Nanobody variants against ferrous iron transport protein B

The target is ferrous iron transport protein B from Bacillota, possibly one domain of it: MTINIALAGNPNSGKSTLFNALTGANQYVGNWPGVTVEKKTGRYKNDKDVFFTDLPGIYSLSPYTLEEVVSRDFLLNEHPDVIIDVVDASNVERNLYLATQLIEIGIPLILALNMIDVVEKNGDTIDTKKN

The starting nanobody, numbered sequentially along its chain: QVQLQESGGGLVQPGGSLRLSCAASGLIIVLLLMGWFRQAPGKEREFVAMIKLSTGKTDYADSVKGRFTISRDNGKNTVYLQMDSLKPEDTAVYYCAARQLILVNGKIEVEPSSWGQGTQVTVSS

Modelled complex:
Amino acid sequence: MTINIALAGNPNSGKSTLFNALTGANQYVGNWPGVTVEKKTGRYKNDKDVFFTDLPGIYSLSPYTLEEVVSRDFLLNEHPDVIIDVVDASNVERNLYLATQLIEIGIPLILALNMIDVVEKNGDTIDTKKN
Amino acid sequence: QVQLQESGGGLVQPGGSLRLSCAASGLIIVLLLMGWFRQAPGKEREFVAMIKLSTGKTDYADSVKGRFTISRDNGKNTVYLQMDSLKPEDTAVYYCAARQLILVNGKIEVEPSSWGQGTQVTVSS
Repeated sequence: MTINIALAGNPNSGKSTLFNALTGANQYVGNWPGVTVEKKTGRYKNDKDVFFTDLPGIYSLSPYTLEEVVSRDFLLNEHPDVIIDVVDASNVERNLYLATQLIEIGIPLILALNMIDVVEKNGDTIDTKKN
Repeated sequence: QVQLQESGGGLVQPGGSLRLSCAASGLIIVLLLMGWFRQAPGKEREFVAMIKLSTGKTDYADSVKGRFTISRDNGKNTVYLQMDSLKPEDTAVYYCAARQLILVNGKIEVEPSSWGQGTQVTVSS
């Protein structure tokens, strides 16, 4: 019996970095069925029975973009065992909309907060947090 | 690590029934799977049954299909193995096993199987 884990998050949240760290060289790249949106699936580097699906970067599960449609359909139809929502620490509030919609699906959800050190920002200060 | 506590083992006559329980506790982030393995004296540990905690999907060894039923307590980290129509061949130490997502040095990992201490099931006339 395989374990299937979905990675979700906003564009540029660090999701691809986490995906690469978890899978290493064990990645499979193609397209979602019927569309030209890239699909990345990978095997966990430490266990052949654990798989990750790297969903497209999205801001919501509303069915307006191809990325949103394929992500929503995957979560509702393929039933991954857990969703890891990768959150950019500098933009936590922006991710809250996606996170609330992910919670409503009913699949176990983990928020993975990436730490980002920023030299300068437009008047805002970002506290660095470790996960 | 997750800590697993089995209960419900014992001595039973052929054709009888037992219900094993396994409660998961300790440092738990997300439990992915729980299940049962067994080991008879002088034999290798063998798979019995498992359940995905996210979906409730089950899987069974062929030798127990139709006789054993794995289930979970809603919203709790406890699984049960209902063993019916027990045979002398079912005599073994039954181990609970679990897998979870964990954090190691701030990084997400999928834990190898964690094991309980085992509970003896003896089917004898």

All structures and outcomes here are computed predictions, untested by experiment.

Problem: What follows from changing the nanobody's threonine 55 to serine in CDR2 and leucine 103 to histidine in CDR3?

Solution: The modelled interface improves, and this variant becomes the incumbent. Ser55 grazes target His79, His103 brushes target Asn131, and binder Ser54 loses its hydrogen bond to target Asp81. These contacts do not explain the gain.

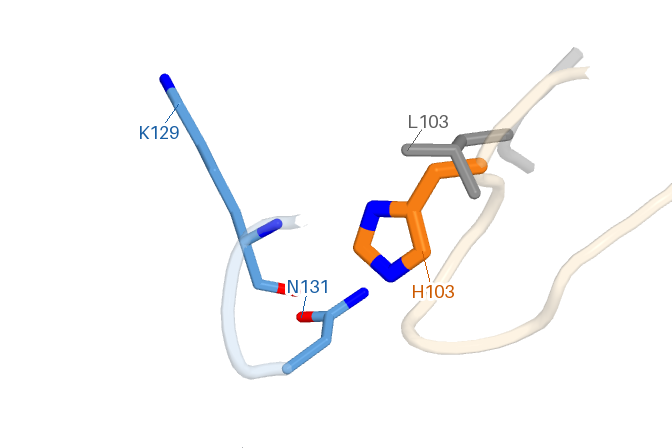
Leucine 103 to histidine near target Lys129 and Asn131, with the old side chain gray, the new one orange and target residues blue. These views use one predicted model apiece and draw its polar contacts as dashes; a bond that most other predictions lack is treated as absent in the text.

Problem: How does the incumbent take two CDR1 replacements, isoleucine 29 to tyrosine and leucine 32 to tyrosine?

Solution: Computed binding drops sharply, and both are discarded. Position 29 makes no lasting contact either way. Tyr32 rests on target Ile3 and Val82 as leucine did, but binder Arg99 leaves Ile3. The larger ring may crowd this hydrophobic patch.

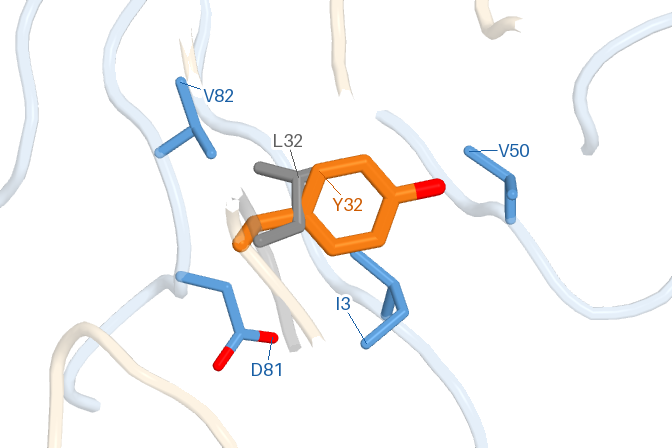
Leucine 32 to tyrosine, with target Ile3, Val50, Asp81 and Val82.

Problem: What does lysine 57 to arginine do in CDR2?

Solution: Predicted binding is about unchanged, so the incumbent stays. Arginine keeps the positive charge and only skims target Met1, which binder Asp59 now also meets.

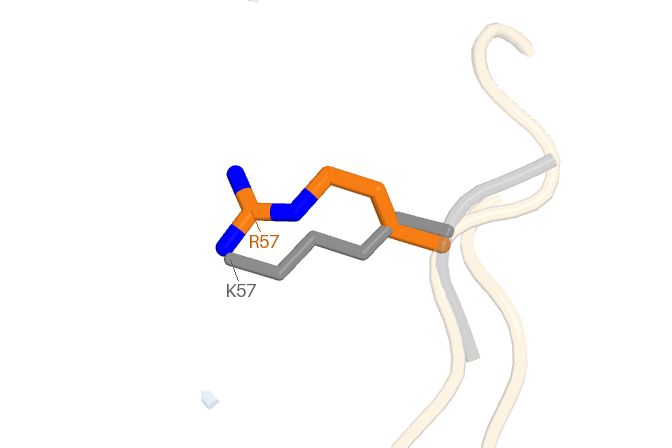
Lysine 57 to arginine, with no target residue close enough to draw.

Problem: What happens with arginine 99 to phenylalanine in CDR3?

Solution: The calculation strongly disfavors it, and it is dropped. Arg99 lies against target Ile3 and forms a salt bridge with target Asp47, while the variant cannot be placed reliably. Phenylalanine offers nonpolar surface without charge, so the lost ion pair is a likely cause.

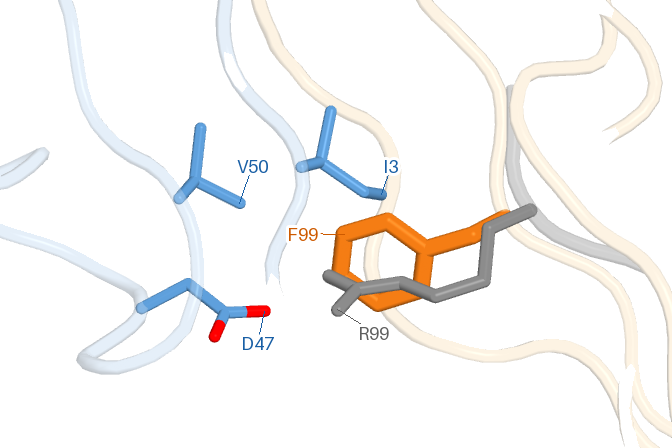
Arginine 99 to phenylalanine, with target Ile3, Asp47 and Val50.

Problem: And arginine 99 to glycine with valine 110 to alanine, both in CDR3?

Solution: This variant is predicted to bind far more weakly and is set aside. No dependable binding arrangement emerges. Glycine removes the salt bridge, and alanine trims a side chain that nestles against target Tyr44 and Val50. Either loss could matter.

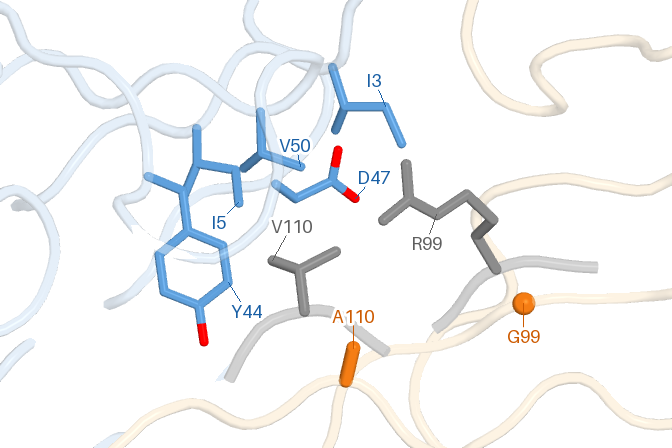
Arginine 99 to glycine and valine 110 to alanine, with target Ile3, Tyr44, Asp47 and Val50.

Problem: How does isoleucine 29 to threonine fare in CDR1?

Solution: Computed binding goes up, giving a new incumbent. Neither side chain holds a contact with the target, but binder Asp59 gains one with target Met1, and binder His103 with target Ala112. The smaller, polar residue presumably acts indirectly, perhaps through loop shape.

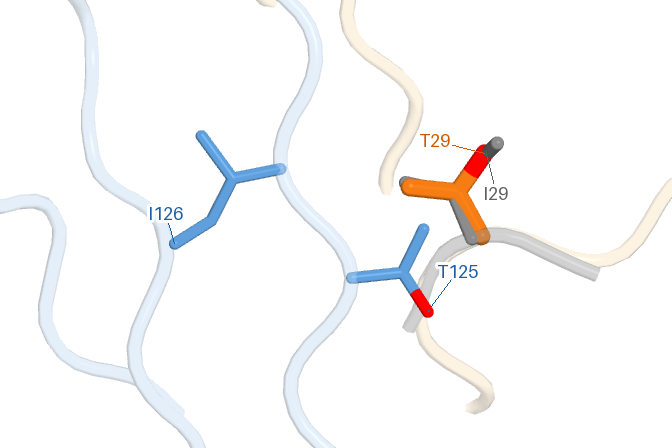
Isoleucine 29 to threonine, with target Thr125 and Ile126.

Problem: What comes of histidine 103 to isoleucine with serine 113 to tyrosine in CDR3?

Solution: The variant is predicted to bind more tightly and takes over as incumbent. His103 lies against target Ala112 and Thr128, hydrogen bonding to the latter, whereas Ile103 only brushes target Ile110 and Asp127. Tyr113 finds no stable partner, and binder Leu101 leaves target Ile5. The contacts leave the improvement unexplained.

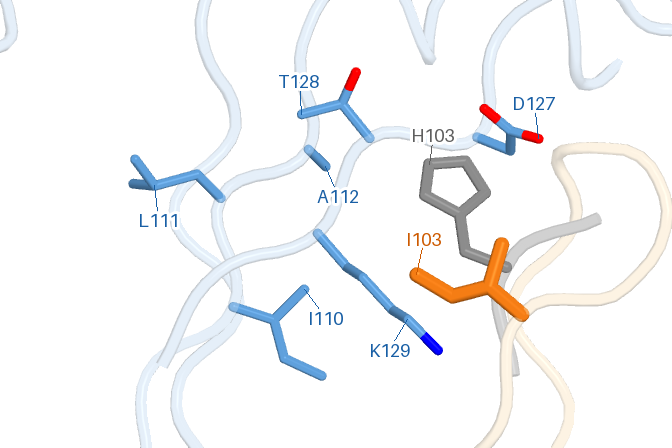
Histidine 103 to isoleucine, with target Ile110, Ala112, Asp127 and Thr128.

Problem: What is the effect of glycine 106 to tryptophan in CDR3?

Solution: The modelled interface deteriorates, so glycine stays. Gly106 lightly touches target Met115, while tryptophan settles against nothing. The loop may depend on the backbone freedom of glycine.

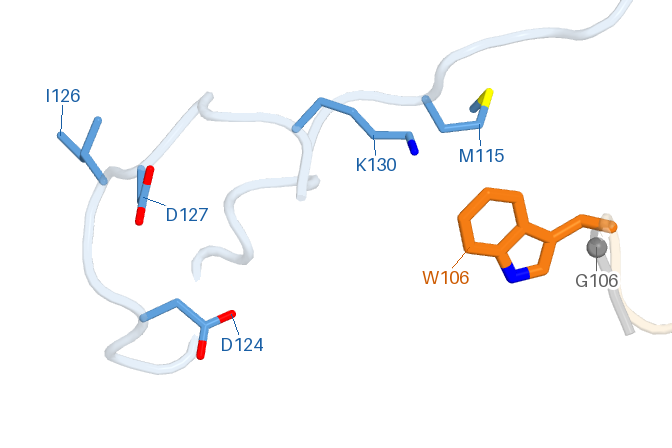
Glycine 106 to tryptophan, with target Met115, Asp124 and Asp127.

Problem: How about serine 54 to proline in CDR2 and isoleucine 108 to leucine in CDR3?

Solution: Computed binding falls steeply, and neither is kept. Pro54 adds target Asp81 and Val82 to serine's contact with target Pro108, but binder Val30 loses Pro108. Leu108 trades target Ile84 for Leu22. Proline's rigidity or leucine's different branching could be unsettling the fit.

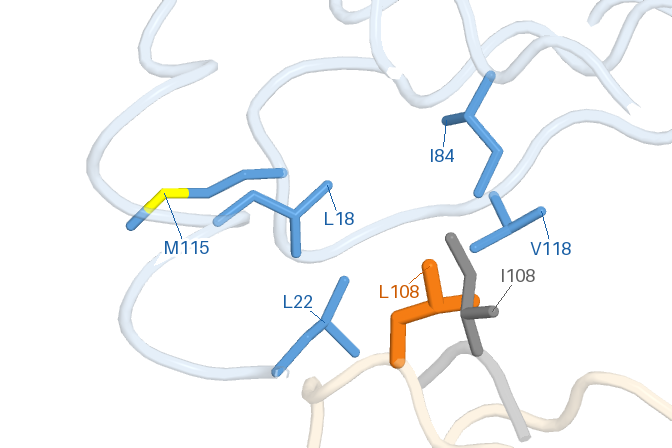
Isoleucine 108 to leucine, with target Leu18, Leu22 and Ile84.

Problem: What do lysine 52 to serine and lysine 57 to arginine do together in CDR2?

Solution: The calculation is roughly indifferent, and the incumbent stands. Lys52 lies along target Met1, hydrogen bonds to the backbone of target Thr2 and forms a salt bridge with target Asp81. In the variant, Arg57 assumes all three roles, while binder Ser52 and Ser54 hydrogen bond to Asp81.

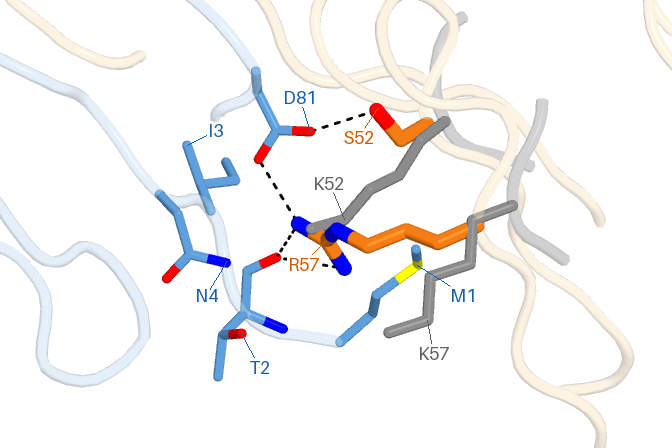
Lysine 52 to serine and lysine 57 to arginine, with target Met1, Thr2 and Asp81.

Problem: Where do isoleucine 103 to asparagine and valine 110 to threonine lead in CDR3?

Solution: The modelled interface deteriorates badly, and the pair is rejected. Asn103 makes no lasting contact. Thr110 keeps target Val50 and hydrogen bonds to target Asp47, but gives up valine's packing and backbone hydrogen bond with target Tyr44. Binder Leu32 and Arg99 also lose hydrophobic contacts. The hydroxyl may draw the loop out of position.

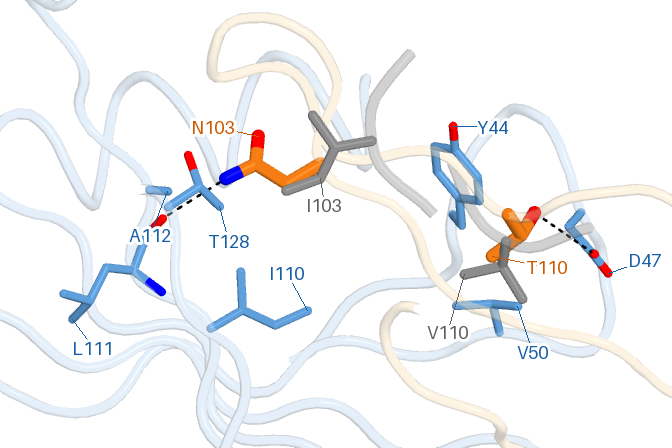
Isoleucine 103 to asparagine and valine 110 to threonine, with target Tyr44, Asp47, Val50 and Ile110.

Problem: What results from leucine 33 to isoleucine in CDR1 and isoleucine 108 to tyrosine in CDR3?

Solution: Predicted binding weakens, leaving the incumbent in place. Tyr108 extends beyond target Ile84 to Leu18, Ile110 and Ala112. However, Ile33 lets go of target Ile3, and binder Val30 and Asp59 lose target Pro108 and Met1, respectively. The ring's wider reach apparently fails to offset the other changes.

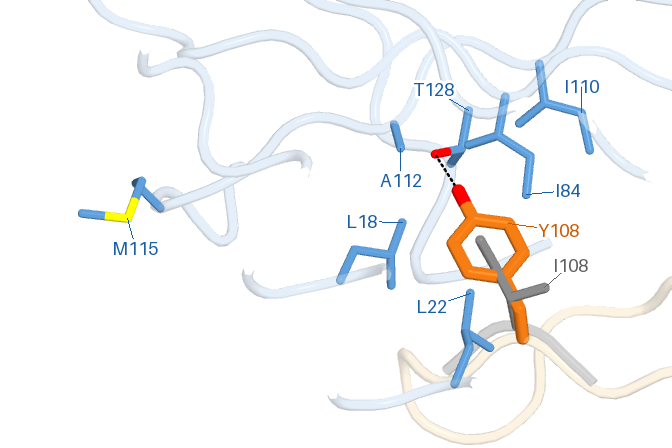
Isoleucine 108 to tyrosine, with target Leu18, Ile84, Ile110 and Ala112.

Problem: What about methionine 50 to valine with serine 54 to glycine in CDR2?

Solution: The calculation disfavors this variant, and it goes no further. Val50 still meets target Met1, but Gly54 only grazes target His79 and Pro108, and binder Val30 slips off Pro108. Looser packing around that proline may be the cost.

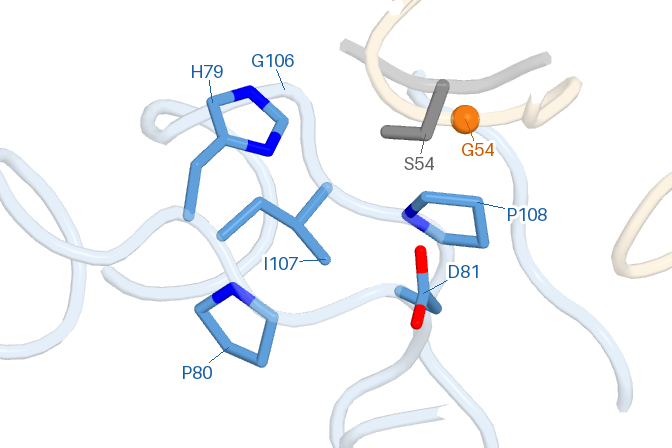
Serine 54 to glycine, with target His79, Asp81 and Pro108.

Problem: How does leucine 32 to histidine perform in CDR1?

Solution: Computed binding goes down a long way, so leucine remains. Leu32 sits on target Ile3 and Val82, whereas the histidine variant has no trustworthy placement. Together with the tyrosine variant, this suggests that the patch suits an aliphatic side chain better than a ring bearing polar groups.

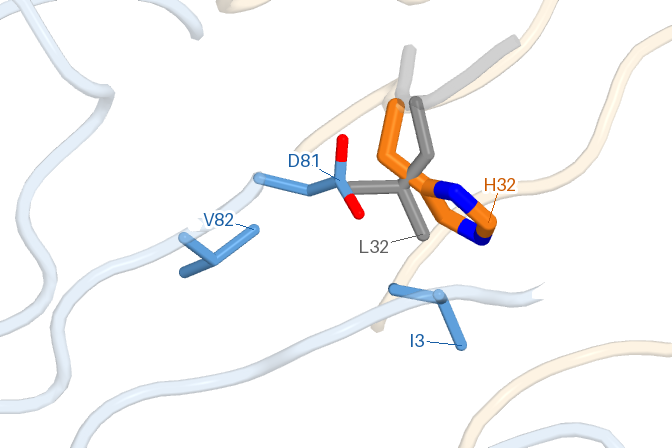
Leucine 32 to histidine, with target Ile3, Asp81 and Val82.

Problem: What happens with valine 30 to isoleucine in CDR1 and lysine 52 to proline in CDR2?

Solution: Much weaker binding is predicted, and both are dropped. Ile30 keeps valine's partners, target Pro108 and Ile110. Pro52 retains target Met1 but loses Thr2 and Asp81, and binder Ser54 leaves Pro108. Unlike serine, proline cannot donate a hydrogen bond, which may matter here, although Ile30 could contribute.

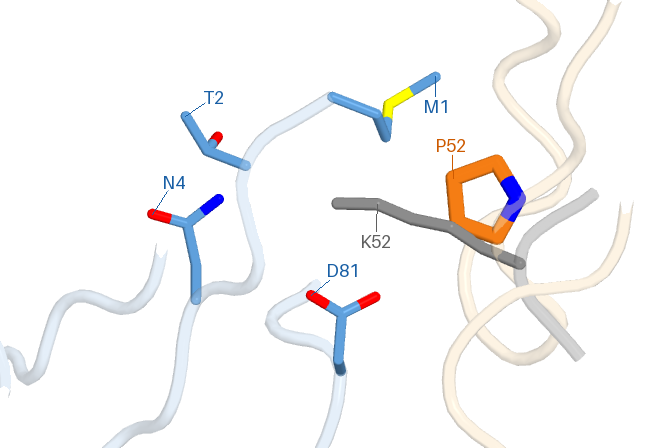
Lysine 52 to proline, with target Met1, Thr2 and Asp81.

Problem: What about lysine 52 to serine in CDR2 with isoleucine 102 to arginine in CDR3?

Solution: Computed binding holds about level, and the incumbent is retained. Position 102 has no persistent contact before or after. Binder Ser52 and Ser54 again hydrogen bond to target Asp81, this time without Arg57, so the salt bridge appears replaceable by neutral hydrogen bonds.

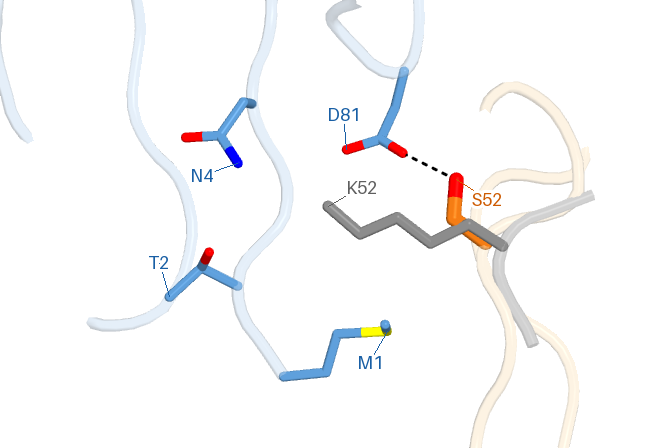
Lysine 52 to serine, with target Met1, Thr2 and Asp81.

Problem: How do leucine 33 to valine in CDR1 and arginine 99 to phenylalanine in CDR3 fare together?

Solution: The pair is heavily disfavored by the calculation and discarded. Both original residues rest on target Ile3, and the variant cannot be positioned with confidence. Phe99 alone already has this effect, so little can be learned about Val33.

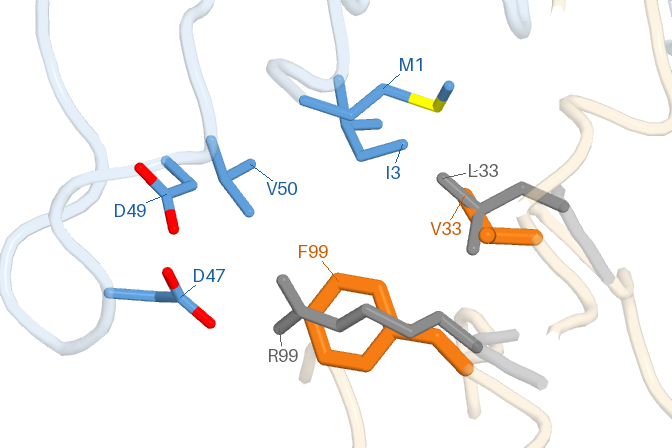
Leucine 33 to valine and arginine 99 to phenylalanine, with target Met1, Ile3 and Asp47.

The best design overall carries isoleucine 29 to threonine, threonine 55 to serine, leucine 103 to isoleucine (by way of histidine) and serine 113 to tyrosine. It is predicted to bind far more tightly than the start, with moderate confidence in the modelled interface.

Its sequence: QVQLQESGGGLVQPGGSLRLSCAASGLITVLLLMGWFRQAPGKEREFVAMIKLSSGKTDYADSVKGRFTISRDNGKNTVYLQMDSLKPEDTAVYYCAARQLIIVNGKIEVEPYSWGQGTQVTVSS

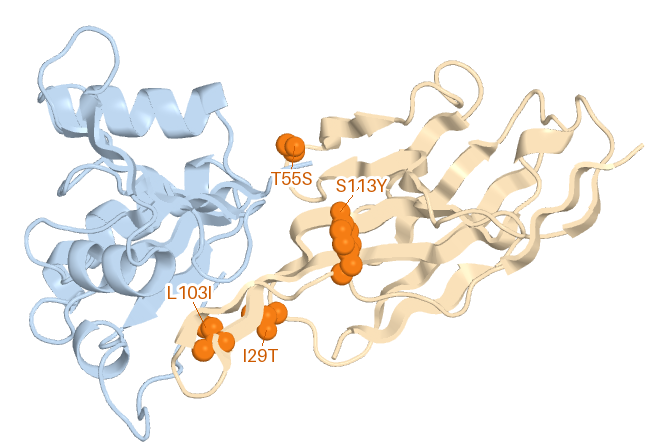
The final complex, with the target pale blue, the binder pale orange and side chains that differ from the start as orange spheres.

The predictions favor a binder that covers this target's hydrophobic strands with aliphatic side chains. Binder Leu32 and Leu33 sit on target Ile3, with Leu32 also reaching Val82. Binder Val30 and Leu101 meet target Ile110, and binder Ile108 meets Ile84. Binder Val110 lies against target Tyr44 and Val50, with a backbone hydrogen bond to Tyr44.

Among polar contacts, the predictions favor binder Arg99 paired with target Asp47, and a hydrogen bond donor, lysine or serine, at binder position 52 facing target Asp81. Binder Ser54 and Val30 rest on target Pro108, and several disfavored variants lose one of these contacts.

The calculation argues against losing Arg99, putting histidine at 32 or putting tryptophan at 106. Tyrosine at 32, proline at 52 or 54, and alanine or threonine at 110 are also suspect, though each appears only in a pair. The predicted gains come from peripheral positions such as Thr29, with the central contacts largely preserved.